The surface this nanobody covers is a face of β-strands and their adjoining loops on the Ig-like C2-type domain of human V-set and immunoglobulin domain-containing protein 1. Aromatic and aliphatic side chains lie there among polar ones. Every structure and outcome below comes from computer models of the two proteins together, and nothing has been measured.

Target sequence: PSKPLCSVQGRPETGHTISLSCLSALGTPSPVYYWHKLEGRDIVPVKENFNPTTGILVIGNLTNFEQGYYQCTAINRLGNSSCEIDLT

Starting nanobody (VHH): EVQLVESGGGVVQPGGSLRLSCAASGFTSGLSVDYWYRQAAGIERELIASIDSGGNTVYVDSVKGRFTISRDNSENTMYLQMNSLRAEDTGLYYCASLEFLLSGRRVKPRLYWGQGTLVTVSS

Predicted structure:
Amino acid sequence: PSKPLCSVQGRPETGHTISLSCLSALGTPSPVYYWHKLEGRDIVPVKENFNPTTGILVIGNLTNFEQGYYQCTAINRLGNSSCEIDLT
Amino acid sequence: EVQLVESGGGVVQPGGSLRLSCAASGFTSGLSVDYWYRQAAGIERELIASIDSGGNTVYVDSVKGRFTISRDNSENTMYLQMNSLRAEDTGLYYCASLEFLLSGRRVKPRLYWGQGTLVTVSS
Repeated sequence: PSKPLCSVQGRPETGHTISLSCLSALGTPSPVYYWHKLEGRDIVPVKENFNPTTGILVIGNLTNFEQGYYQCTAINRLGNSSCEIDLT
Repeated sequence: EVQLVESGGGVVQPGGSLRLSCAASGFTSGLSVDYWYRQAAGIERELIASIDSGGNTVYVDSVKGRFTISRDNSENTMYLQMNSLRAEDTGLYYCASLEFLLSGRRVKPRLYWGQGTLVTVSS
């Protein structure tokens, strides 16, 4: 799929809810999406559930521990591509 | 070289059950996400279930409650338990694995596919 567009919606302040969006507009066949976080040198799953078909990760009740580097990977049978958000 | 090999497909009557296996080899250390896809004749390959390294599972609505994805990390094998099979479940079933490799300061996703195992549900 084409390189996805990563974006943040909402106010990135403690106690607020934000969402991370990942959309591959030129992904044919329609891709699925996977979010993960980089913590130091560790690649970890996010603790929030997300639907792999929508590319939207909702982070409720934002804290300092949710800050950091997030990567979304878009996948279809033709391959994969990714985008990143540095959430500060 | 990473290889994914599916097994367990076959012919089964409606209402029956099958368990598919996907054996993986050649992975390096890292996080992976595993998927089952299926492809009916004339249709694009579609996601049916996923499982990540934390054990989080996702299912499409058409298989919820009937199919269960699971993983045995000690055997590097993923499973799909398929119950209450219907004619509409007929197709070629593929496993896929998304591996994340840390290369310097970059995370590089790499996607691998199996060759597929045929499931036929017919009377």

Residues are numbered sequentially along each chain, without an antibody numbering scheme. Each candidate is made from the working design, meaning the best one so far, and compared with it.

The first candidate is F100Y in CDR3, where the binder's Phe100 rests against target Tyr34, His36 and Ile43. The substitution is predicted to be strongly deleterious. The model cannot place this variant reliably, so there are no new contacts to inspect. Tyrosine adds only a hydroxyl, which suggests that the site lacks either the room or a hydrogen-bond partner for it.

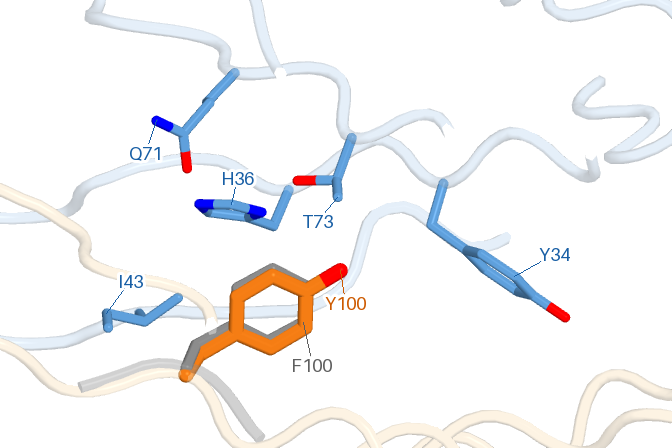
F100Y with target Tyr34, His36, Ile43, Gln71 and Thr73, with the old side chain gray, the new one orange and target residues blue, as in all close-ups. Here and below, any dashes link polar atoms that lie close in one sampled model; the text counts only contacts that most of the models share.

R105I changes a CDR3 arginine that has no consistent contact with the target. Predicted binding is stronger, and R105I joins the working design. The isoleucine has no regular partner either, so contacts do not explain the gain. A β-branched residue might restrict the loop helpfully, or losing the charge might matter.

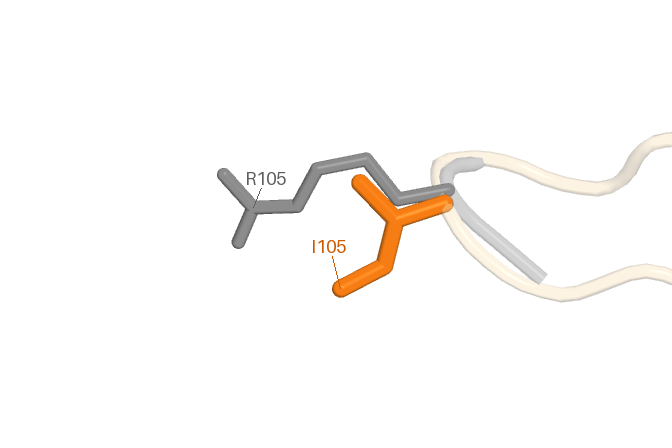
R105I, with no target residue near enough to be drawn.

Further along CDR3, P109Q replaces a proline that sits against target Thr73. This candidate is inferior by the score. The glutamine packs against target Tyr34 and hydrogen-bonds to it, with the binder in a different pose. Proline restricts the backbone and may hold the loop in a useful shape, whose loss a new hydrogen bond need not repay.

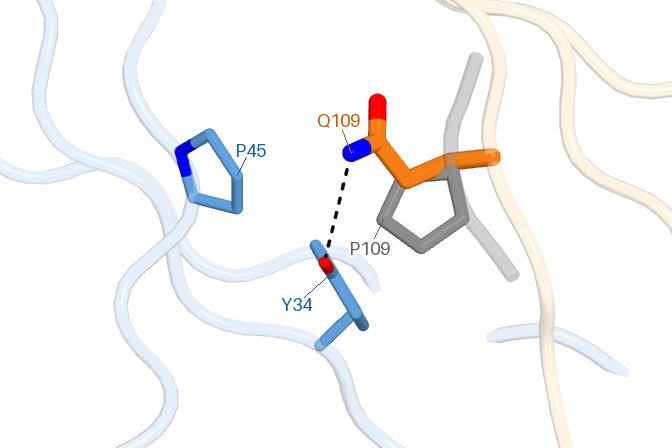
P109Q with target Tyr34 and Pro45, the earlier binder superimposed on the candidate's pose.

In CDR2, N56Y alters an asparagine that only grazes target Pro45 and Val46. Predicted binding is much weaker. The tyrosine makes marginal contact with target Asn49, the pose shifts, and binder Val107 loses its packing against target His36. The large ring seems to disturb the fit elsewhere while finding little to hold on to.

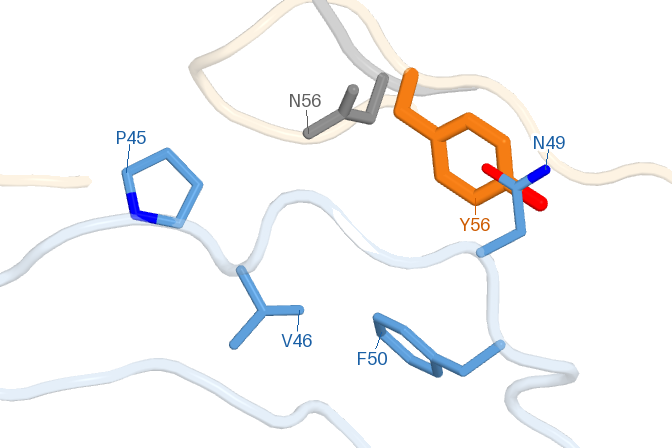
N56Y with target Pro45, Val46, Asn49 and Phe50.

N56V puts a smaller, branched side chain in place of the same asparagine beside target Pro45 and Val46. It is computed to be unfavorable. The valine just brushes target Asn49, and the result comes despite a new salt bridge from binder Glu44 to target Arg77 and packing of binder Pro109 on target Asn80. Since both replacements fall short, asparagine's polarity or backbone preferences may suit this CDR2 turn.

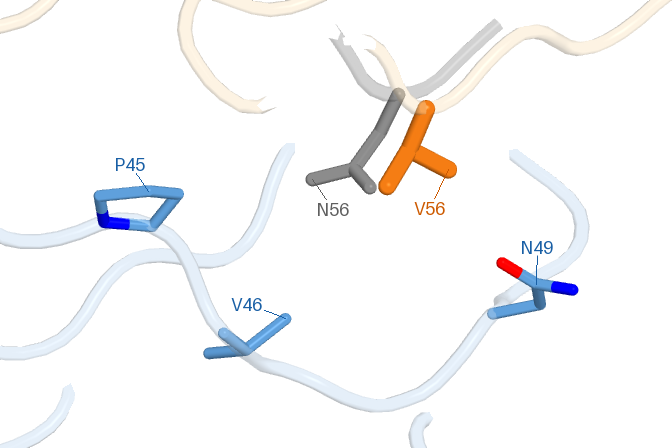
N56V with target Pro45, Val46 and Asn49.

V33I lengthens a CDR1 valine that lies against target Tyr34. The prediction is that this is deleterious. The binder takes a different pose, with the isoleucine against target Thr73. That one added carbon goes with such a rearrangement suggests that the valine already fills the available space.

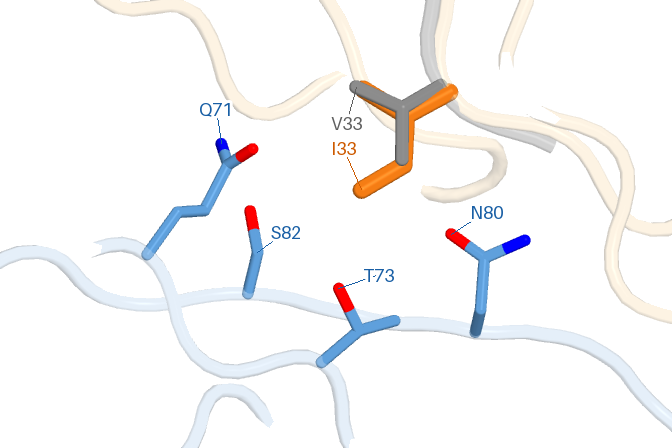
V33I with target Gln71, Thr73, Asn80 and Ser82, the earlier binder superimposed on the candidate's pose.

Also in CDR1, L31F replaces a leucine that touches target His36 and Ile43 in the working design. This substitution is computed to be favorable and is carried forward with R105I. The phenylalanine spans target Tyr34, Ile43 and Pro45. Elsewhere, target Asn80 gains packing from binder Leu98 and hydrogen bonds from the backbone of binder Pro109 and Leu111. A broad ring probably covers this nonpolar patch better, and may help CDR3 settle too.

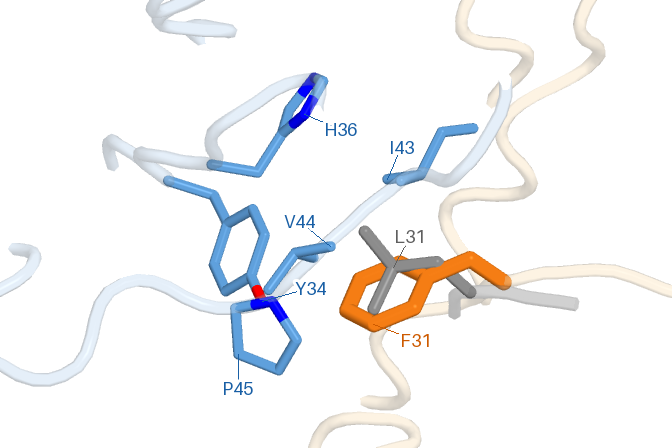
L31F with target Tyr34, His36, Ile43, Val44 and Pro45.

F100V exchanges the CDR3 phenylalanine, now against target Tyr34 and His36, for a short aliphatic residue. By the score it is far inferior, and no dependable pose emerges. Valine is still hydrophobic, so that property alone appears insufficient. The position probably needs the reach and flat face of the ring.

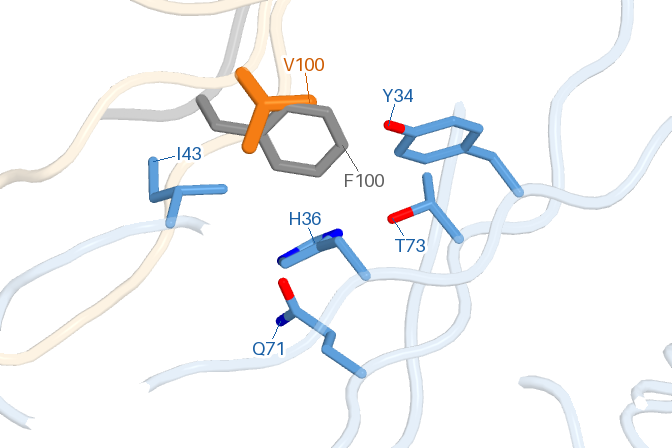
F100V with target Tyr34, His36, Ile43, Gln71 and Thr73.

G54I gives a side chain to a CDR2 glycine that lightly touches target Pro45. Predicted binding is weaker. The isoleucine does pack on that proline, but binder Asp52 loses its hydrogen bond to target Tyr34, and target Asn80 loses both the packing of binder Leu98 and the backbone hydrogen bond from binder Pro109. Glycine may allow a turn geometry that isoleucine resists, so that a local gain costs contacts farther away.

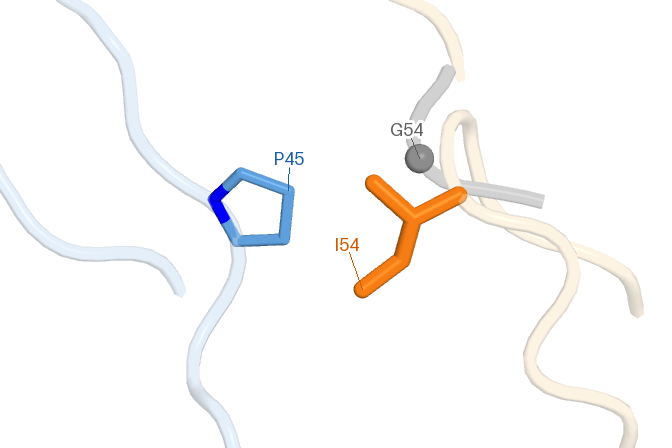
G54I with target Pro45.

V58I enlarges the CDR2 valine that meets target Pro52. It is predicted to be neutral, and the working design keeps valine. The isoleucine reaches target Phe50 as well as Pro52, while binder Leu102 comes off target Arg41 and binder Val107 off target His36. The gains and losses plausibly cancel.

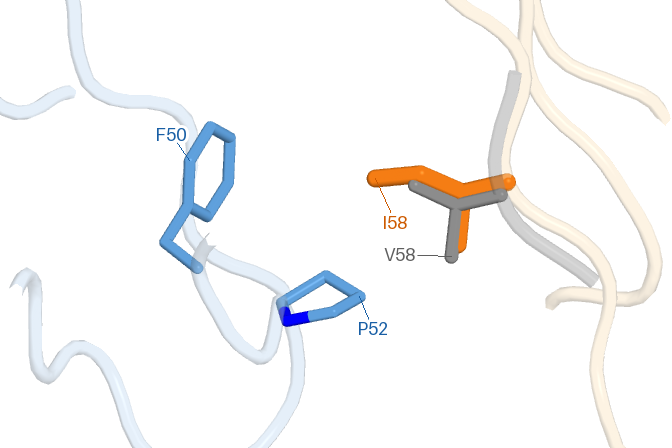
V58I with target Phe50 and Pro52.

F100H puts an imidazole where the binder's phenyl ring meets target Tyr34 and His36. The change is computed to be highly unfavorable, and the model gives no trustworthy arrangement of the complex. Histidine is flat and aromatic, but smaller and more polar. Burying its ring nitrogens without suitable partners could be costly.

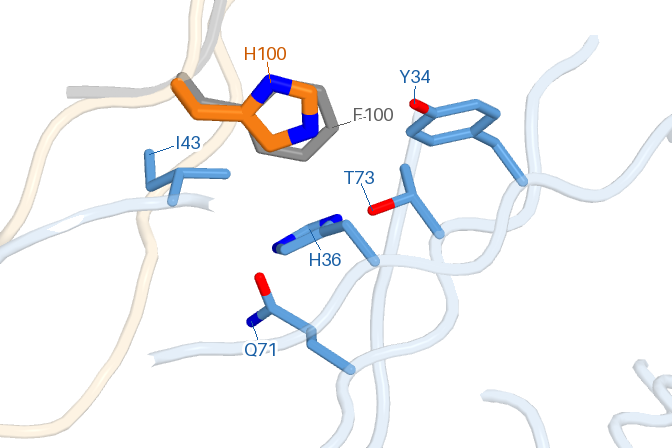
F100H with target Tyr34, His36, Ile43, Gln71 and Thr73.

S53W replaces a CDR2 serine that makes no lasting contact with the target. The candidate is superior by the score, so the working design now carries L31F+S53W+R105I. The tryptophan lies across target Tyr34, Ile43, Val44 and Pro45 and hydrogen-bonds to the backbone of Ile43. Binder Phe31 gives up target Tyr34 and Pro45, and binder Pro109 loses its backbone hydrogen bond to target Asn80. The indole apparently outweighs those losses by offering both a wide nonpolar face and an NH donor.

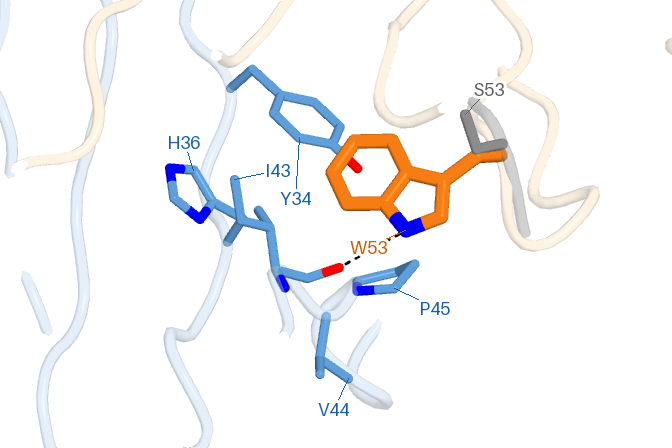
S53W with target Tyr34, His36, Ile43, Val44 and Pro45.

S103L changes a CDR3 serine that also has no regular partner on the target. Predicted binding is essentially unchanged, and the substitution is not kept. The leucine finds no stable contact either. Presumably the position faces solvent, where added hydrophobic surface has nothing to cover.

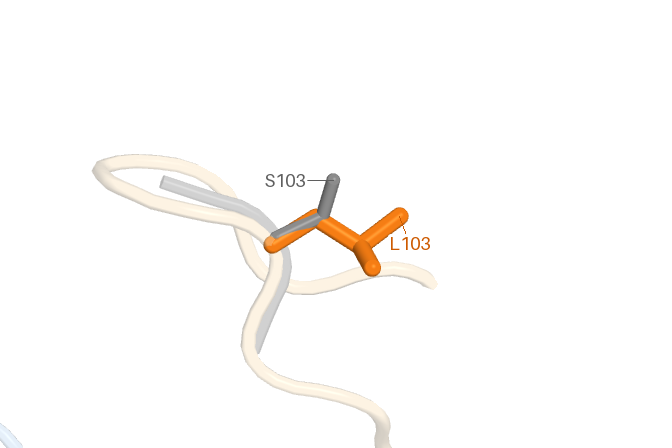
S103L, with no target residue near enough to be drawn.

V58A trims the CDR2 valine resting on target Pro52. This is predicted to be deleterious. The alanine still touches that proline, and binder Pro109 gains packing on target Asn80, but binder Arg45, Asp52 and Phe100 lose their packing on target Arg77, Pro45 and Ile43, respectively. With isoleucine tolerated here, the position seems to need at least valine's bulk to keep the binder seated.

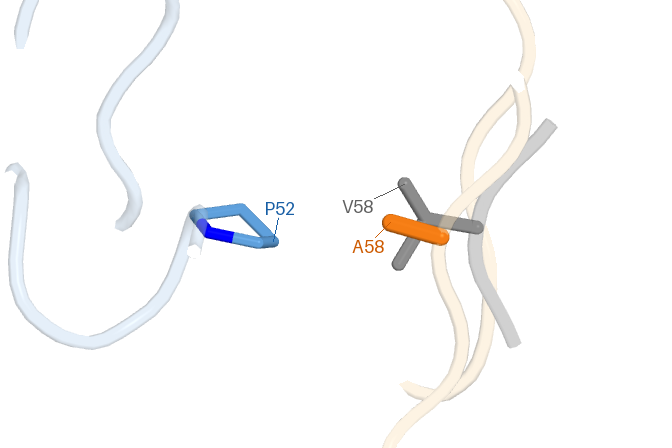
V58A with target Pro52.

F100T places threonine at the CDR3 position whose ring currently contacts target Tyr34, His36 and Ile43. Predicted binding is far weaker, and the binder's placement is too uncertain to read. Threonine both removes the ring and adds a hydroxyl. Taken with tyrosine, valine and histidine, it points to a site that wants phenylalanine's shape and nonpolar character together.

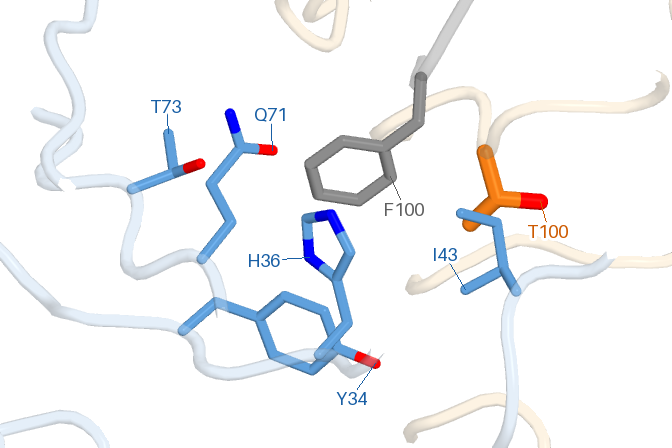
F100T with target Tyr34, His36, Ile43, Gln71 and Thr73.

Y35R swaps a CDR1 tyrosine that leans on target Ile75 for arginine. The substitution is computed to be very unfavorable, with no reliable pose to examine. A likely reason is that a flexible, charged side chain is a poor replacement for a ring against an aliphatic surface. The tyrosine might also support the binder's own loops.

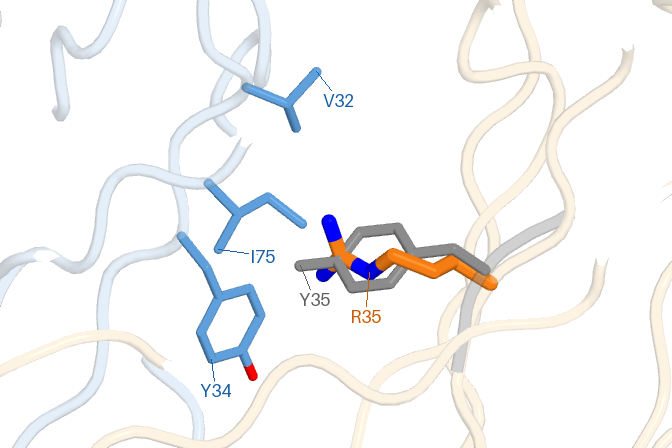
Y35R with target Val32, Tyr34 and Ile75, the candidate superimposed on the earlier design's pose.

L98G removes a CDR3 side chain that contacts target Thr73, Ile75 and Asn80. The candidate is greatly inferior by the score, and the model does not settle on a convincing complex. Glycine would leave a gap over these strand residues and loosen the base of CDR3, and either effect could account for the result.

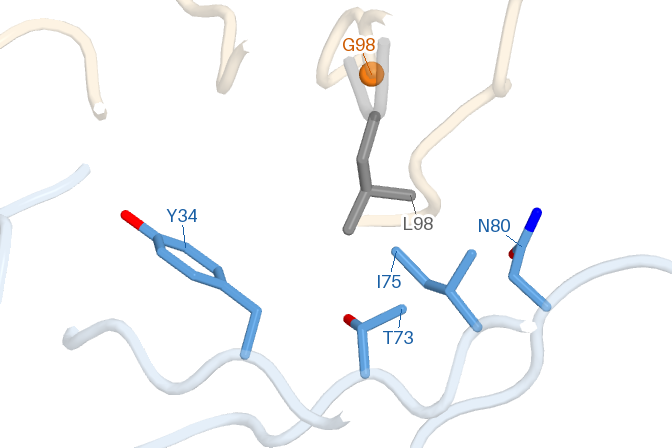
L98G with target Tyr34, Thr73, Ile75 and Asn80.

W53L replaces the CDR2 tryptophan that covers target Tyr34, Ile43, Val44 and Pro45 and hydrogen-bonds to the target backbone. Predicted binding is weaker, so tryptophan stays. The leucine holds no steady contact. Binder Phe31 returns to target Tyr34 and Pro45, while binder Arg45 loses target Arg77. Neither serine nor leucine engages this patch, which suggests that the indole's reach, its hydrogen bond or both are what count.

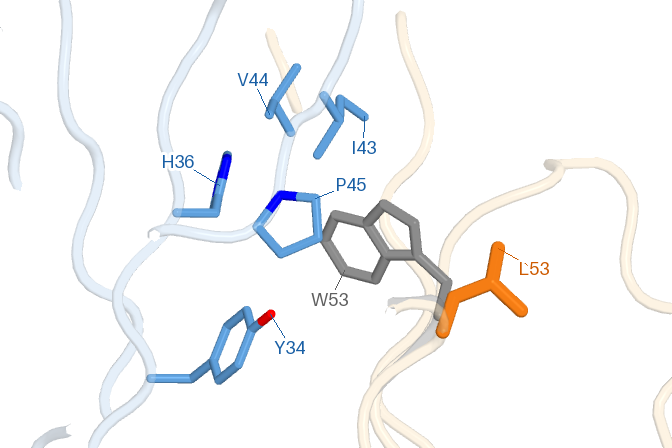
W53L with target Tyr34, His36, Ile43, Val44 and Pro45.

The best design overall is L31F+S53W+R105I. Its predicted binding is much stronger than that of the starting nanobody, and its interface is modeled with confidence.

Final sequence: EVQLVESGGGVVQPGGSLRLSCAASGFTSGFSVDYWYRQAAGIERELIASIDWGGNTVYVDSVKGRFTISRDNSENTMYLQMNSLRAEDTGLYYCASLEFLLSGIRVKPRLYWGQGTLVTVSS

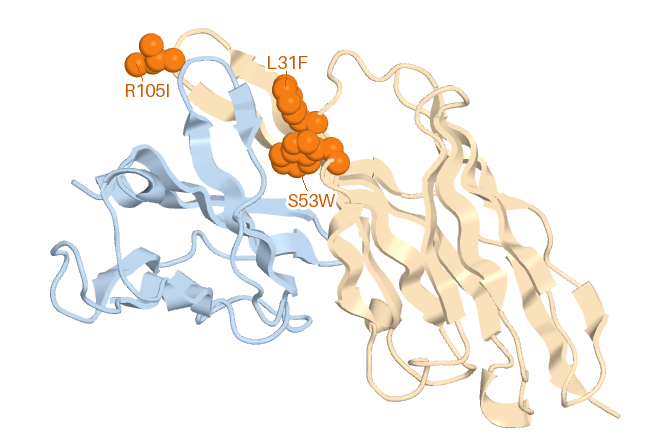
The whole final complex, with the target pale blue, the binder pale orange and the side chains of L31F+S53W+R105I as orange spheres.

What the predictions favor against this target is aromatic coverage of its Tyr34, His36, Ile43 and Pro45 patch. On the binder, that means Phe100 with its unmodified ring, Phe31 against target Ile43, and Trp53 supplying both packing and a hydrogen bond to the target backbone. A compact binder Val33 fits beside target Tyr34, to which binder Asp52 hydrogen-bonds. The neighboring patch around target Thr73, Ile75 and Asn80 favors the nonpolar bulk of binder Leu98, the ring of Tyr35 and the rigidity of Pro109. Target Pro52 is served about equally by valine or isoleucine at binder position 58, and isoleucine is preferred to arginine at binder position 105 for reasons the contacts do not show.

The predictions disfavor shrinking binder Phe100 or making it more polar, putting arginine in place of Tyr35, cutting back Leu98 or Val58, and enlarging Val33. They also argue against bulky or hydrophobic replacements for binder Gly54 and Asn56 in the CDR2 turn. Added bulk appears to pay where it reaches nonpolar target surface while leaving most of the existing interface in place.